# Nanobody design against a putative Fis-like DNA-binding protein

The site on this putative Fis-like DNA-binding protein from Gammaproteobacteria posed a mixed chemical problem. Its helices and loops placed several arginines, a glutamate, polar amides and exposed backbone beside small nonpolar patches, all to be matched by one nanobody. Every complex described here was modelled, so both structures and binding outcomes were predictions rather than measurements.

Target sequence: MSIHNPDPPVDLLPATPLRDHVYETLRIYFHNLGGQAPSNLYDLVQREVEPPLLEIVMQFTRGNQTKAAAILGLNRGTLRKKLRQYGLS

Starting nanobody: QVQLQESGGGLVQPGGSLRLSCAASGRTGNFFGLGWFRQAPGKGREFVASIGRLTGFTDYTDSVKGRFTISRDNAKNTMYLQMNNLKPEDTATYYCARIGVDVDSDDDYWIVHWGQGTQVTVSS

Modelled complex:
């Protein structure tokens, strides 16, 4: 909301931090396992988080891959691979 | 192949409203957004609004903010553009589009798959 408070980047984030949403999602995941062995959890979480992140940034930059890569902190080749991987091209 | 069909264009007086619809059919391809573009006679095509495929995040060109609203109904595979307080400068052919990029190109522009377009004319 407001960008006029003391620490603008922190003030841009929602009141419920992303980390709380991740915790609740994973708490439910582990509860629902019911003794099954978890596997590939890092990849599972990555594949849930990356597509919406990439989409929003690509939309914000109106398709400009160079600007999107800079915002994301990725080199352009890495961005291209991820866009291809998730069908966001 | 995806096929995009616009409807809802017409002639309207300044200050009036129209709602454009875009029905999509055919194969799903790669894309990150859906949107509306417009082209006035003798001018280039310009971006009007977009909505993110996954997130539903909306973006608008400055001249339509507060007057136009993009939305979609995923159950009907249909996208809408509600246009309020229409002005003569909104007169154009409006195209719905699927929006992506060519990851194998050095170009930093949208790749857009267009509909046929629907005419919106705002005249006093």

Numbering runs sequentially along each chain, not by an antibody scheme. All mutations were in the binder, and each variant was compared with the parent sequence, the best design up to that point.

## 1. Positions 34, 107 and 109

The outcome of mutating leucine 34 to methionine, aspartate 107 to serine and tyrosine 109 to glutamate was a predicted gain in binding. In CDR3, Asp107 had only grazed target Gln65 and Arg76, whereas Ser107 formed a backbone hydrogen bond to Arg76. Glu109 gave up the tyrosine's marginal contact with target Gly63, and CDR1 position 34 made no steady contact before or after. The new bond may have helped, but no mutation was tested alone. All three were carried forward.

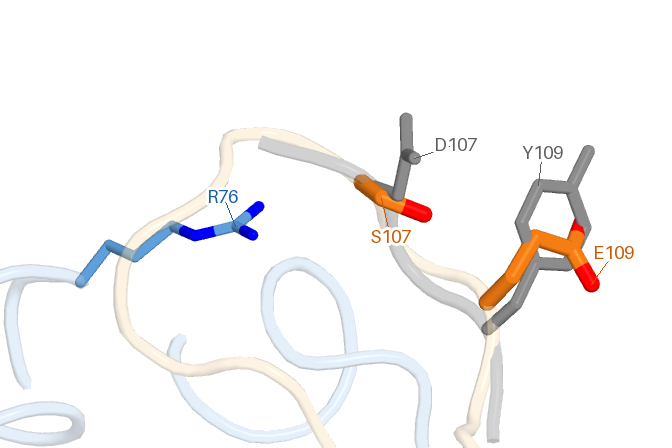
Aspartate 107 to serine and tyrosine 109 to glutamate near target Arg76, with old side chains gray, new ones orange and target residues blue. Throughout, dashed lines are the polar contacts of just the one model drawn; the text follows the consensus of the predictions, so the two can differ.

## 2. Position 52

When glycine 52 to arginine was introduced, predicted affinity fell sharply. The CDR2 glycine had hydrogen bonded through its backbone to target Gln59, and the variant could not be placed reliably on the target. A long side chain probably had no room so close to the helix.

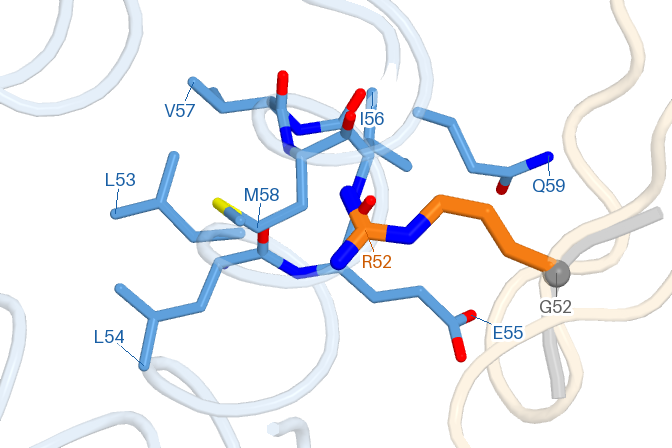
Glycine 52 to arginine, laid onto the earlier pose beside target residues Leu53 through Gln59.

## 3. Positions 50, 57 and 108

The variant with serine 50 to isoleucine, phenylalanine 57 to leucine and aspartate 108 to serine was predicted to be an impaired binder. Ile50 replaced a hydrogen bond to target Gln59 with packing, while Leu57 kept the phenylalanine's contacts. Asp108 had lain against target Asn64, hydrogen bonded to Thr66 and formed a salt bridge with Arg76; serine kept only faint contact. Binder Asp106 picked up Arg76, but binder Asp59 lost its salt bridge to target Arg62. The lost polar contacts plausibly outweighed the gains.

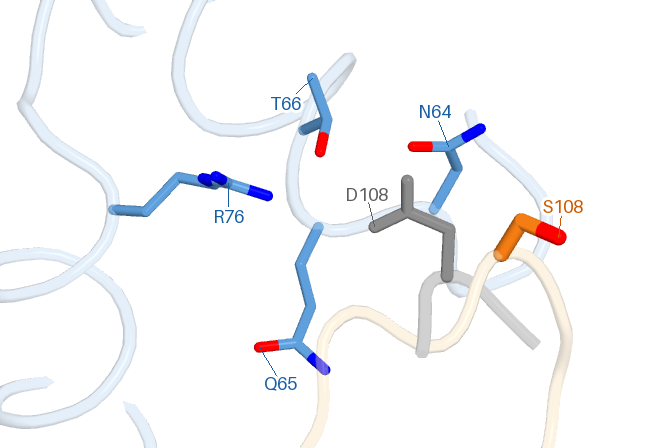
Aspartate 108 to serine beside target Asn64, Gln65, Thr66 and Arg76.

## 4. Positions 57, 103 and 105

With phenylalanine 57 to glutamine, valine 103 to tyrosine and serine 105 to valine, predicted recognition was far poorer than in the parent. No dependable complex emerged. Phe57 had rested on target Ile56 and Gln59, Val103 on Arg80, Leu83 and Ser89, and the backbone of Ser105 had bonded to Arg76. Lost nonpolar packing or crowding by the tyrosine could have been responsible.

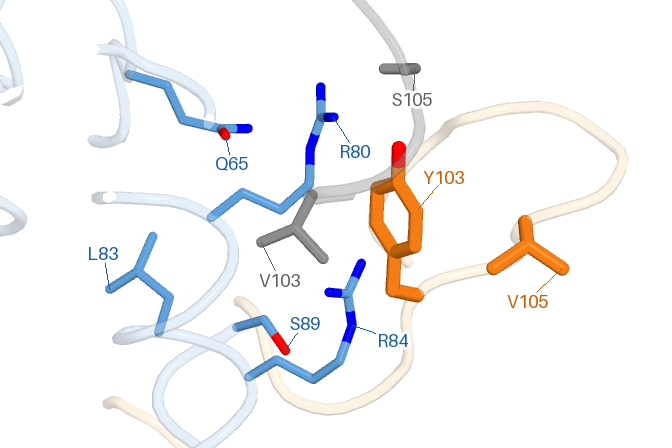
Valine 103 to tyrosine and serine 105 to valine, laid onto the earlier pose near target Gln65, Arg80, Leu83, Arg84 and Ser89.

## 5. Positions 54, 58 and 59

Mutating leucine 54 to arginine, threonine 58 to isoleucine and aspartate 59 to histidine brought a large predicted loss of binding. The variant had no credible binding pose. In the parent's CDR2, Leu54 had packed against target Pro51, Glu55 and Leu88, Asp59 had paired with target Arg62, and Thr58 had made no steady contact. Placing a charge on a largely nonpolar patch while removing a salt bridge was a likely cause.

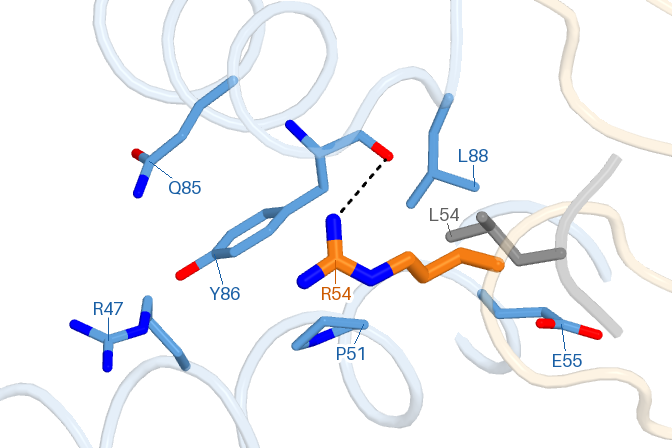
Leucine 54 to arginine among target Arg47, Pro51, Glu55, Gln85, Tyr86 and Leu88.

## 6. Positions 54, 55 and 107

When leucine 54 to tyrosine, threonine 55 to isoleucine and serine 107 to alanine went in, predicted affinity dropped steeply. Tyr54 still touched target Pro51 but no longer packed against Glu55 or Leu88. Ile55 lacked the hydroxyl that had bonded to target Glu55 and lost contact with Ile56, while Ala107 lost the backbone bond to Arg76. Binder Phe31 also lost its backbone bond to target Gly87, and new contacts elsewhere suggested that the loops had shifted.

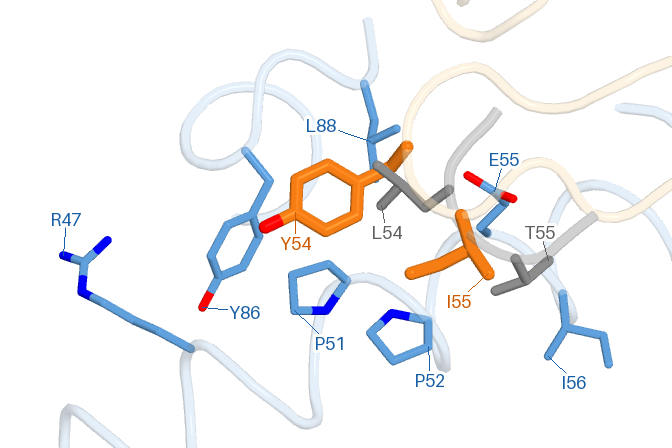
Leucine 54 to tyrosine and threonine 55 to isoleucine near target Pro51, Pro52, Glu55, Ile56 and Leu88.

## 7. Position 33

The glycine 33 to alanine variant was predicted to be an improved binder. The CDR1 glycine had made no steady contact, whereas alanine packed against target Gln59, a residue already engaged by binder Phe32, Ser50 and Phe57. The methyl group probably filled a small gap and may also have stiffened the loop. This mutation joined the parent sequence.

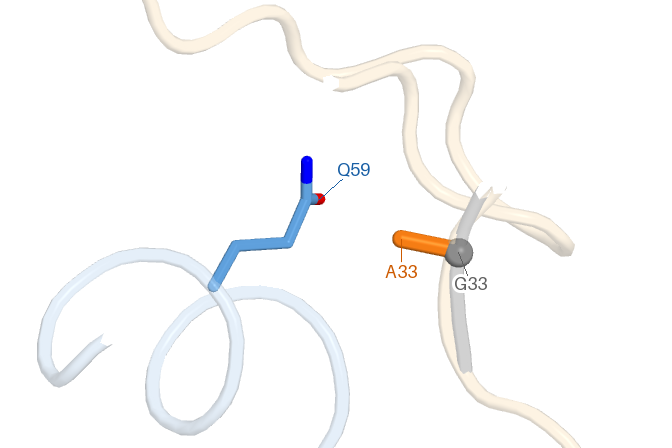
Glycine 33 to alanine next to target Gln59.

## 8. Position 55

In the threonine 55 to arginine variant, predicted recognition was much poorer. Arginine kept the backbone bond to target Glu55 but lost the side-chain bond and the packing on Pro52 and Ile56. Binder Arg53 also let go of the target Tyr86 backbone. No salt bridge formed with the glutamate, so threonine's compact pairing of hydroxyl and methyl apparently mattered more than opposite charge.

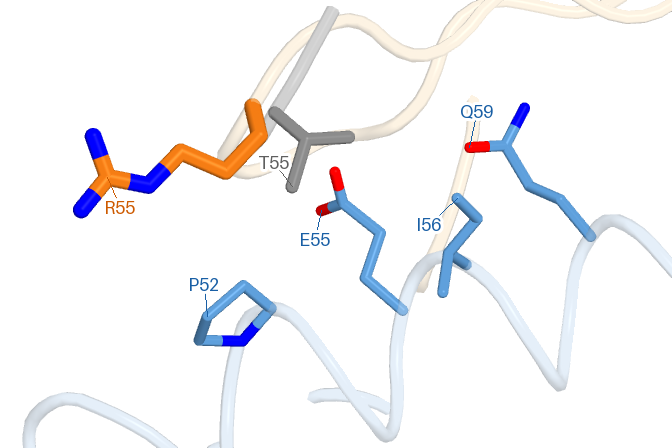
Threonine 55 to arginine near target Pro52, Glu55, Ile56 and Gln59.

## 9. Positions 31, 102 and 105

The outcome of phenylalanine 31 to tryptophan, aspartate 102 to glutamate and serine 105 to isoleucine was a large predicted loss of binding. Trp31 and Glu102 kept the backbone bonds to target Gly87 and Gln65, respectively. However, Ile105 and Ser107 both lost their backbone bonds to target Arg76, and Ala33 left target Gln59. The bulkier residues may have displaced the loops, at a cost that a new salt bridge from binder Asp106 to Arg76 did not cover.

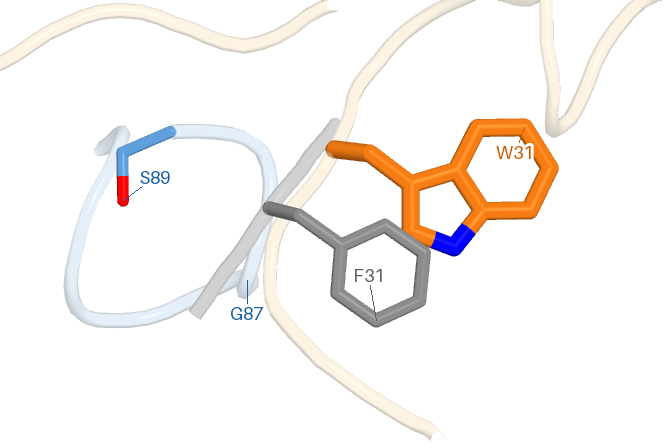
Phenylalanine 31 to tryptophan beside target Gly87 and Ser89.

## 10. Position 104

When aspartate 104 to glutamate was introduced, predicted affinity held. Both acids formed a salt bridge with target Arg84, whose flexible side chain presumably accommodated the extra length. The parent kept its aspartate.

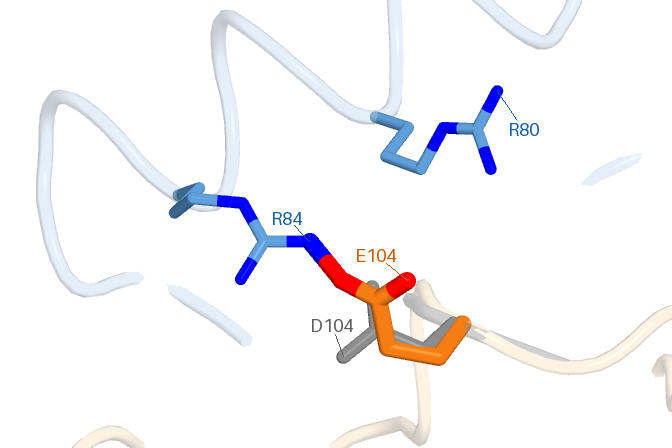
Aspartate 104 to glutamate near target Arg80 and Arg84.

## 11. Position 108

The aspartate 108 to glycine variant was predicted to be a weaker binder. The contacts with target Asn64, Thr66 and Arg76 disappeared, as did binder Ser107's bond to Arg76, although binder Trp110 gained a bond to the target Arg62 backbone. Tested alone, this mutation supported the inference that the carboxylate anchored this stretch of CDR3.

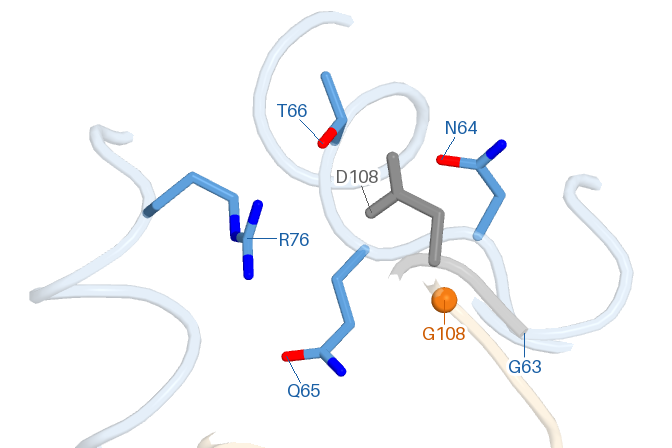
Aspartate 108 to glycine beside target Gly63 through Thr66 and Arg76.

## 12. Positions 51, 57 and 101

With isoleucine 51 to leucine, phenylalanine 57 to tyrosine and valine 101 to tyrosine, predicted recognition was far poorer. Contacts at binder positions 51 and 57 were unchanged. Tyr101 still packed on target Met58 and Gln65 but lost Gly63 and Ser89, including the backbone pairing with Ser89. Binder Phe31, Phe32 and Arg53 also lost contacts with target Tyr86 through Leu88, suggesting that the larger ring pushed this C-terminal segment away.

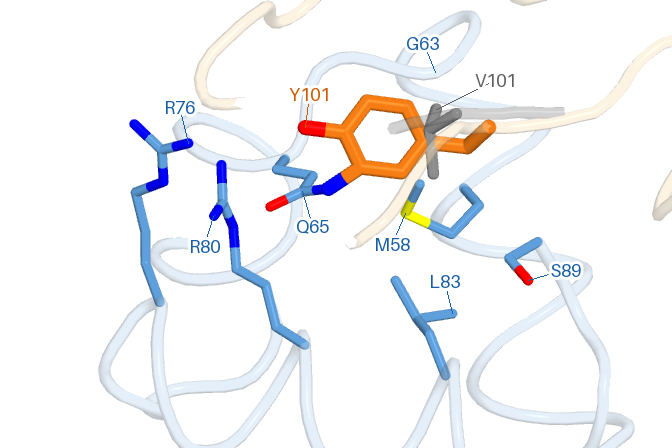
Valine 101 to tyrosine among target Met58, Gly63, Gln65, Leu83 and Ser89.

## 13. Positions 105, 108 and 110

Mutating serine 105 to glutamate, aspartate 108 to leucine and tryptophan 110 to glutamate led to a predicted loss of binding. Glu105 lost the backbone bond to target Arg76, Leu108 traded the aspartate's polar network for packing on Gln65, and Glu110 only brushed Arg62 and Gly63, where the tryptophan had packed. Neither new acid formed a salt bridge, so merely adding negative charge near arginines seemed insufficient.

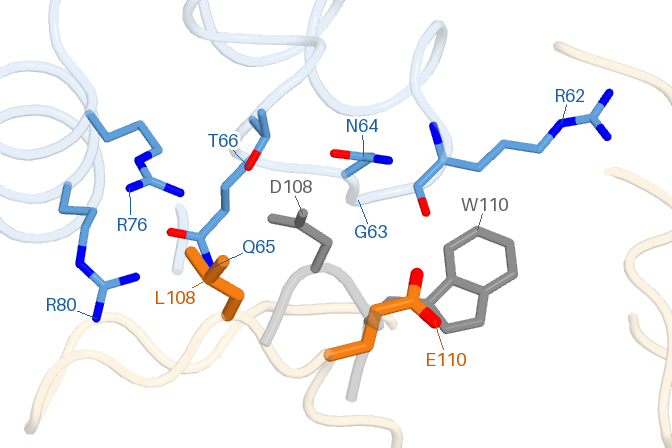
Aspartate 108 to leucine and tryptophan 110 to glutamate near target Arg62 through Thr66, Arg76 and Arg80.

## 14. Positions 31, 32 and 50

When phenylalanine 31 to threonine, phenylalanine 32 to asparagine and serine 50 to alanine were combined, predicted affinity fell sharply. Modelling gave no trustworthy pose. Phe32 had covered target Met58, Gln59, Gly63 and Leu88, which a small amide could probably not do. Phe31 had paired with the target Gly87 backbone, and alanine removed the hydroxyl that had bonded to target Gln59.

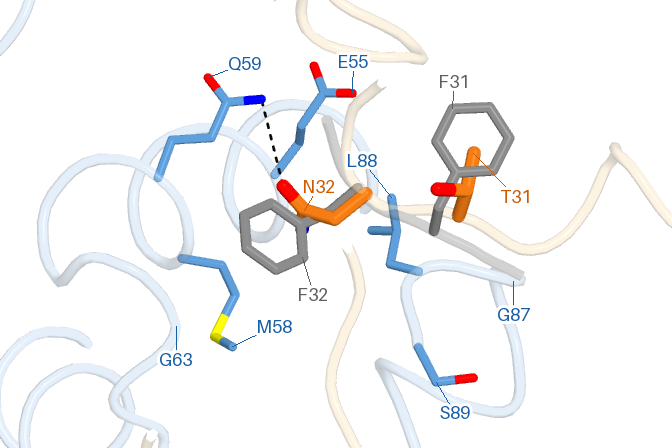
Phenylalanine 32 to asparagine and phenylalanine 31 to threonine near target Met58, Gln59, Gly63, Gly87 and Leu88.

## 15. Position 102

The aspartate 102 to tyrosine variant was predicted to be a severely impaired binder. Aspartate had made only a backbone bond to target Gln65, while tyrosine paired with the backbones of Gly63 and Gln65 and packed on Gly63 and Asn64. Elsewhere, binder Arg53 lost target Tyr86 and binder Val103 lost target Leu83. The ring may have shifted the pose, but the contacts did not explain so large a drop.

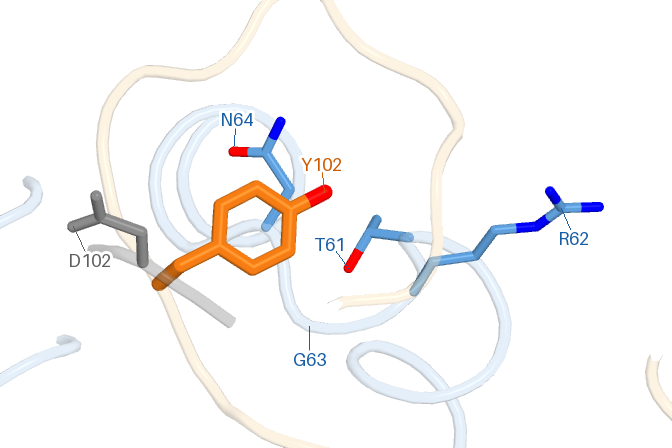
Aspartate 102 to tyrosine, with the old binder laid onto the new pose near target Thr61 through Asn64.

## 16. Positions 30, 31 and 50

With asparagine 30 to isoleucine, phenylalanine 31 to methionine and serine 50 to threonine, predicted recognition was much poorer. Ile30 added target Leu88 to the existing packing on Gly87 and Ser89, and Thr50 kept the bond to target Gln59. However, Met31 lost the backbone pairing with Gly87 and Ala33 came off Gln59, suggesting that CDR1 sat less well.

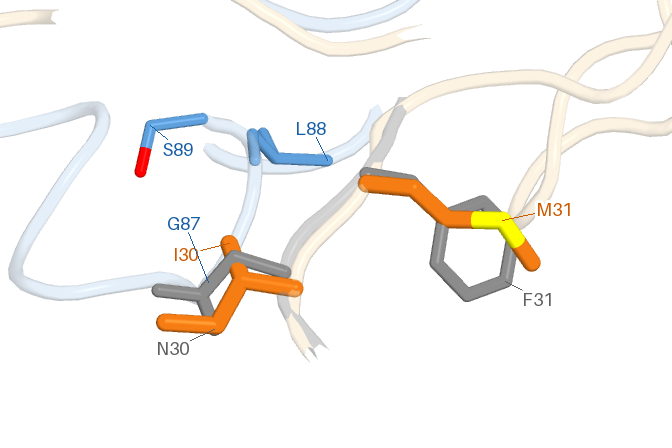
Asparagine 30 to isoleucine and phenylalanine 31 to methionine beside target Gly87, Leu88 and Ser89.

## The resulting design and what the target favors

The best design was variant 7, carrying glycine 33 to alanine, leucine 34 to methionine, aspartate 107 to serine and tyrosine 109 to glutamate. It was predicted to bind far better than the starting nanobody, with moderate confidence in its interface.

Final nanobody: QVQLQESGGGLVQPGGSLRLSCAASGRTGNFFAMGWFRQAPGKGREFVASIGRLTGFTDYTDSVKGRFTISRDNAKNTMYLQMNNLKPEDTATYYCARIGVDVDSDSDEWIVHWGQGTQVTVSS

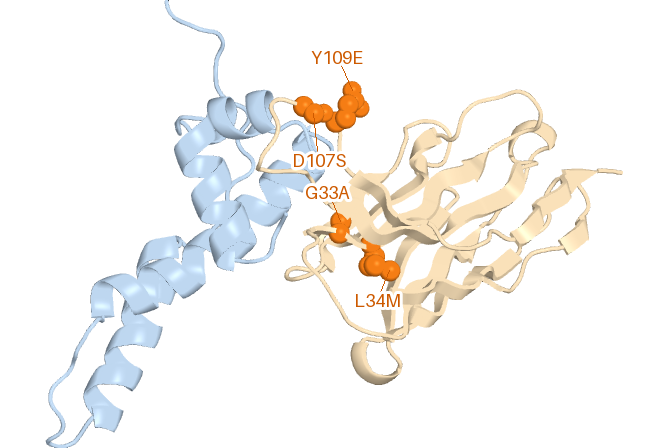
The whole final complex, with the target pale blue, the binder pale orange and side chains that differ from the start shown as orange spheres.

The predictions favored a close fit around target Glu55 and Gln59. The clearest evidence, from single mutations, supported binder Ala33 over glycine, Gly52 over arginine and a compact, hydroxyl-bearing Thr55. Combined mutations suggested, less firmly, keeping nonpolar Phe32, Leu54 and Phe57, small valines at 101 and 103, and the backbone pairing of Phe31 and Val101 with the target's C-terminus.

On the arginine-rich side, the models favored precisely placed acids: binder Asp108 at target Thr66 and Arg76, either acid at 104 for Arg84, and probably Asp59 for Arg62. Serines at binder positions 105 and 107 supplied backbone bonds to Arg76. The predictions argued against arginine at binder positions 52 and 55, tyrosine at 102 and probably 101, and trading established hydrogen bonds for extra bulk or unpaired charge.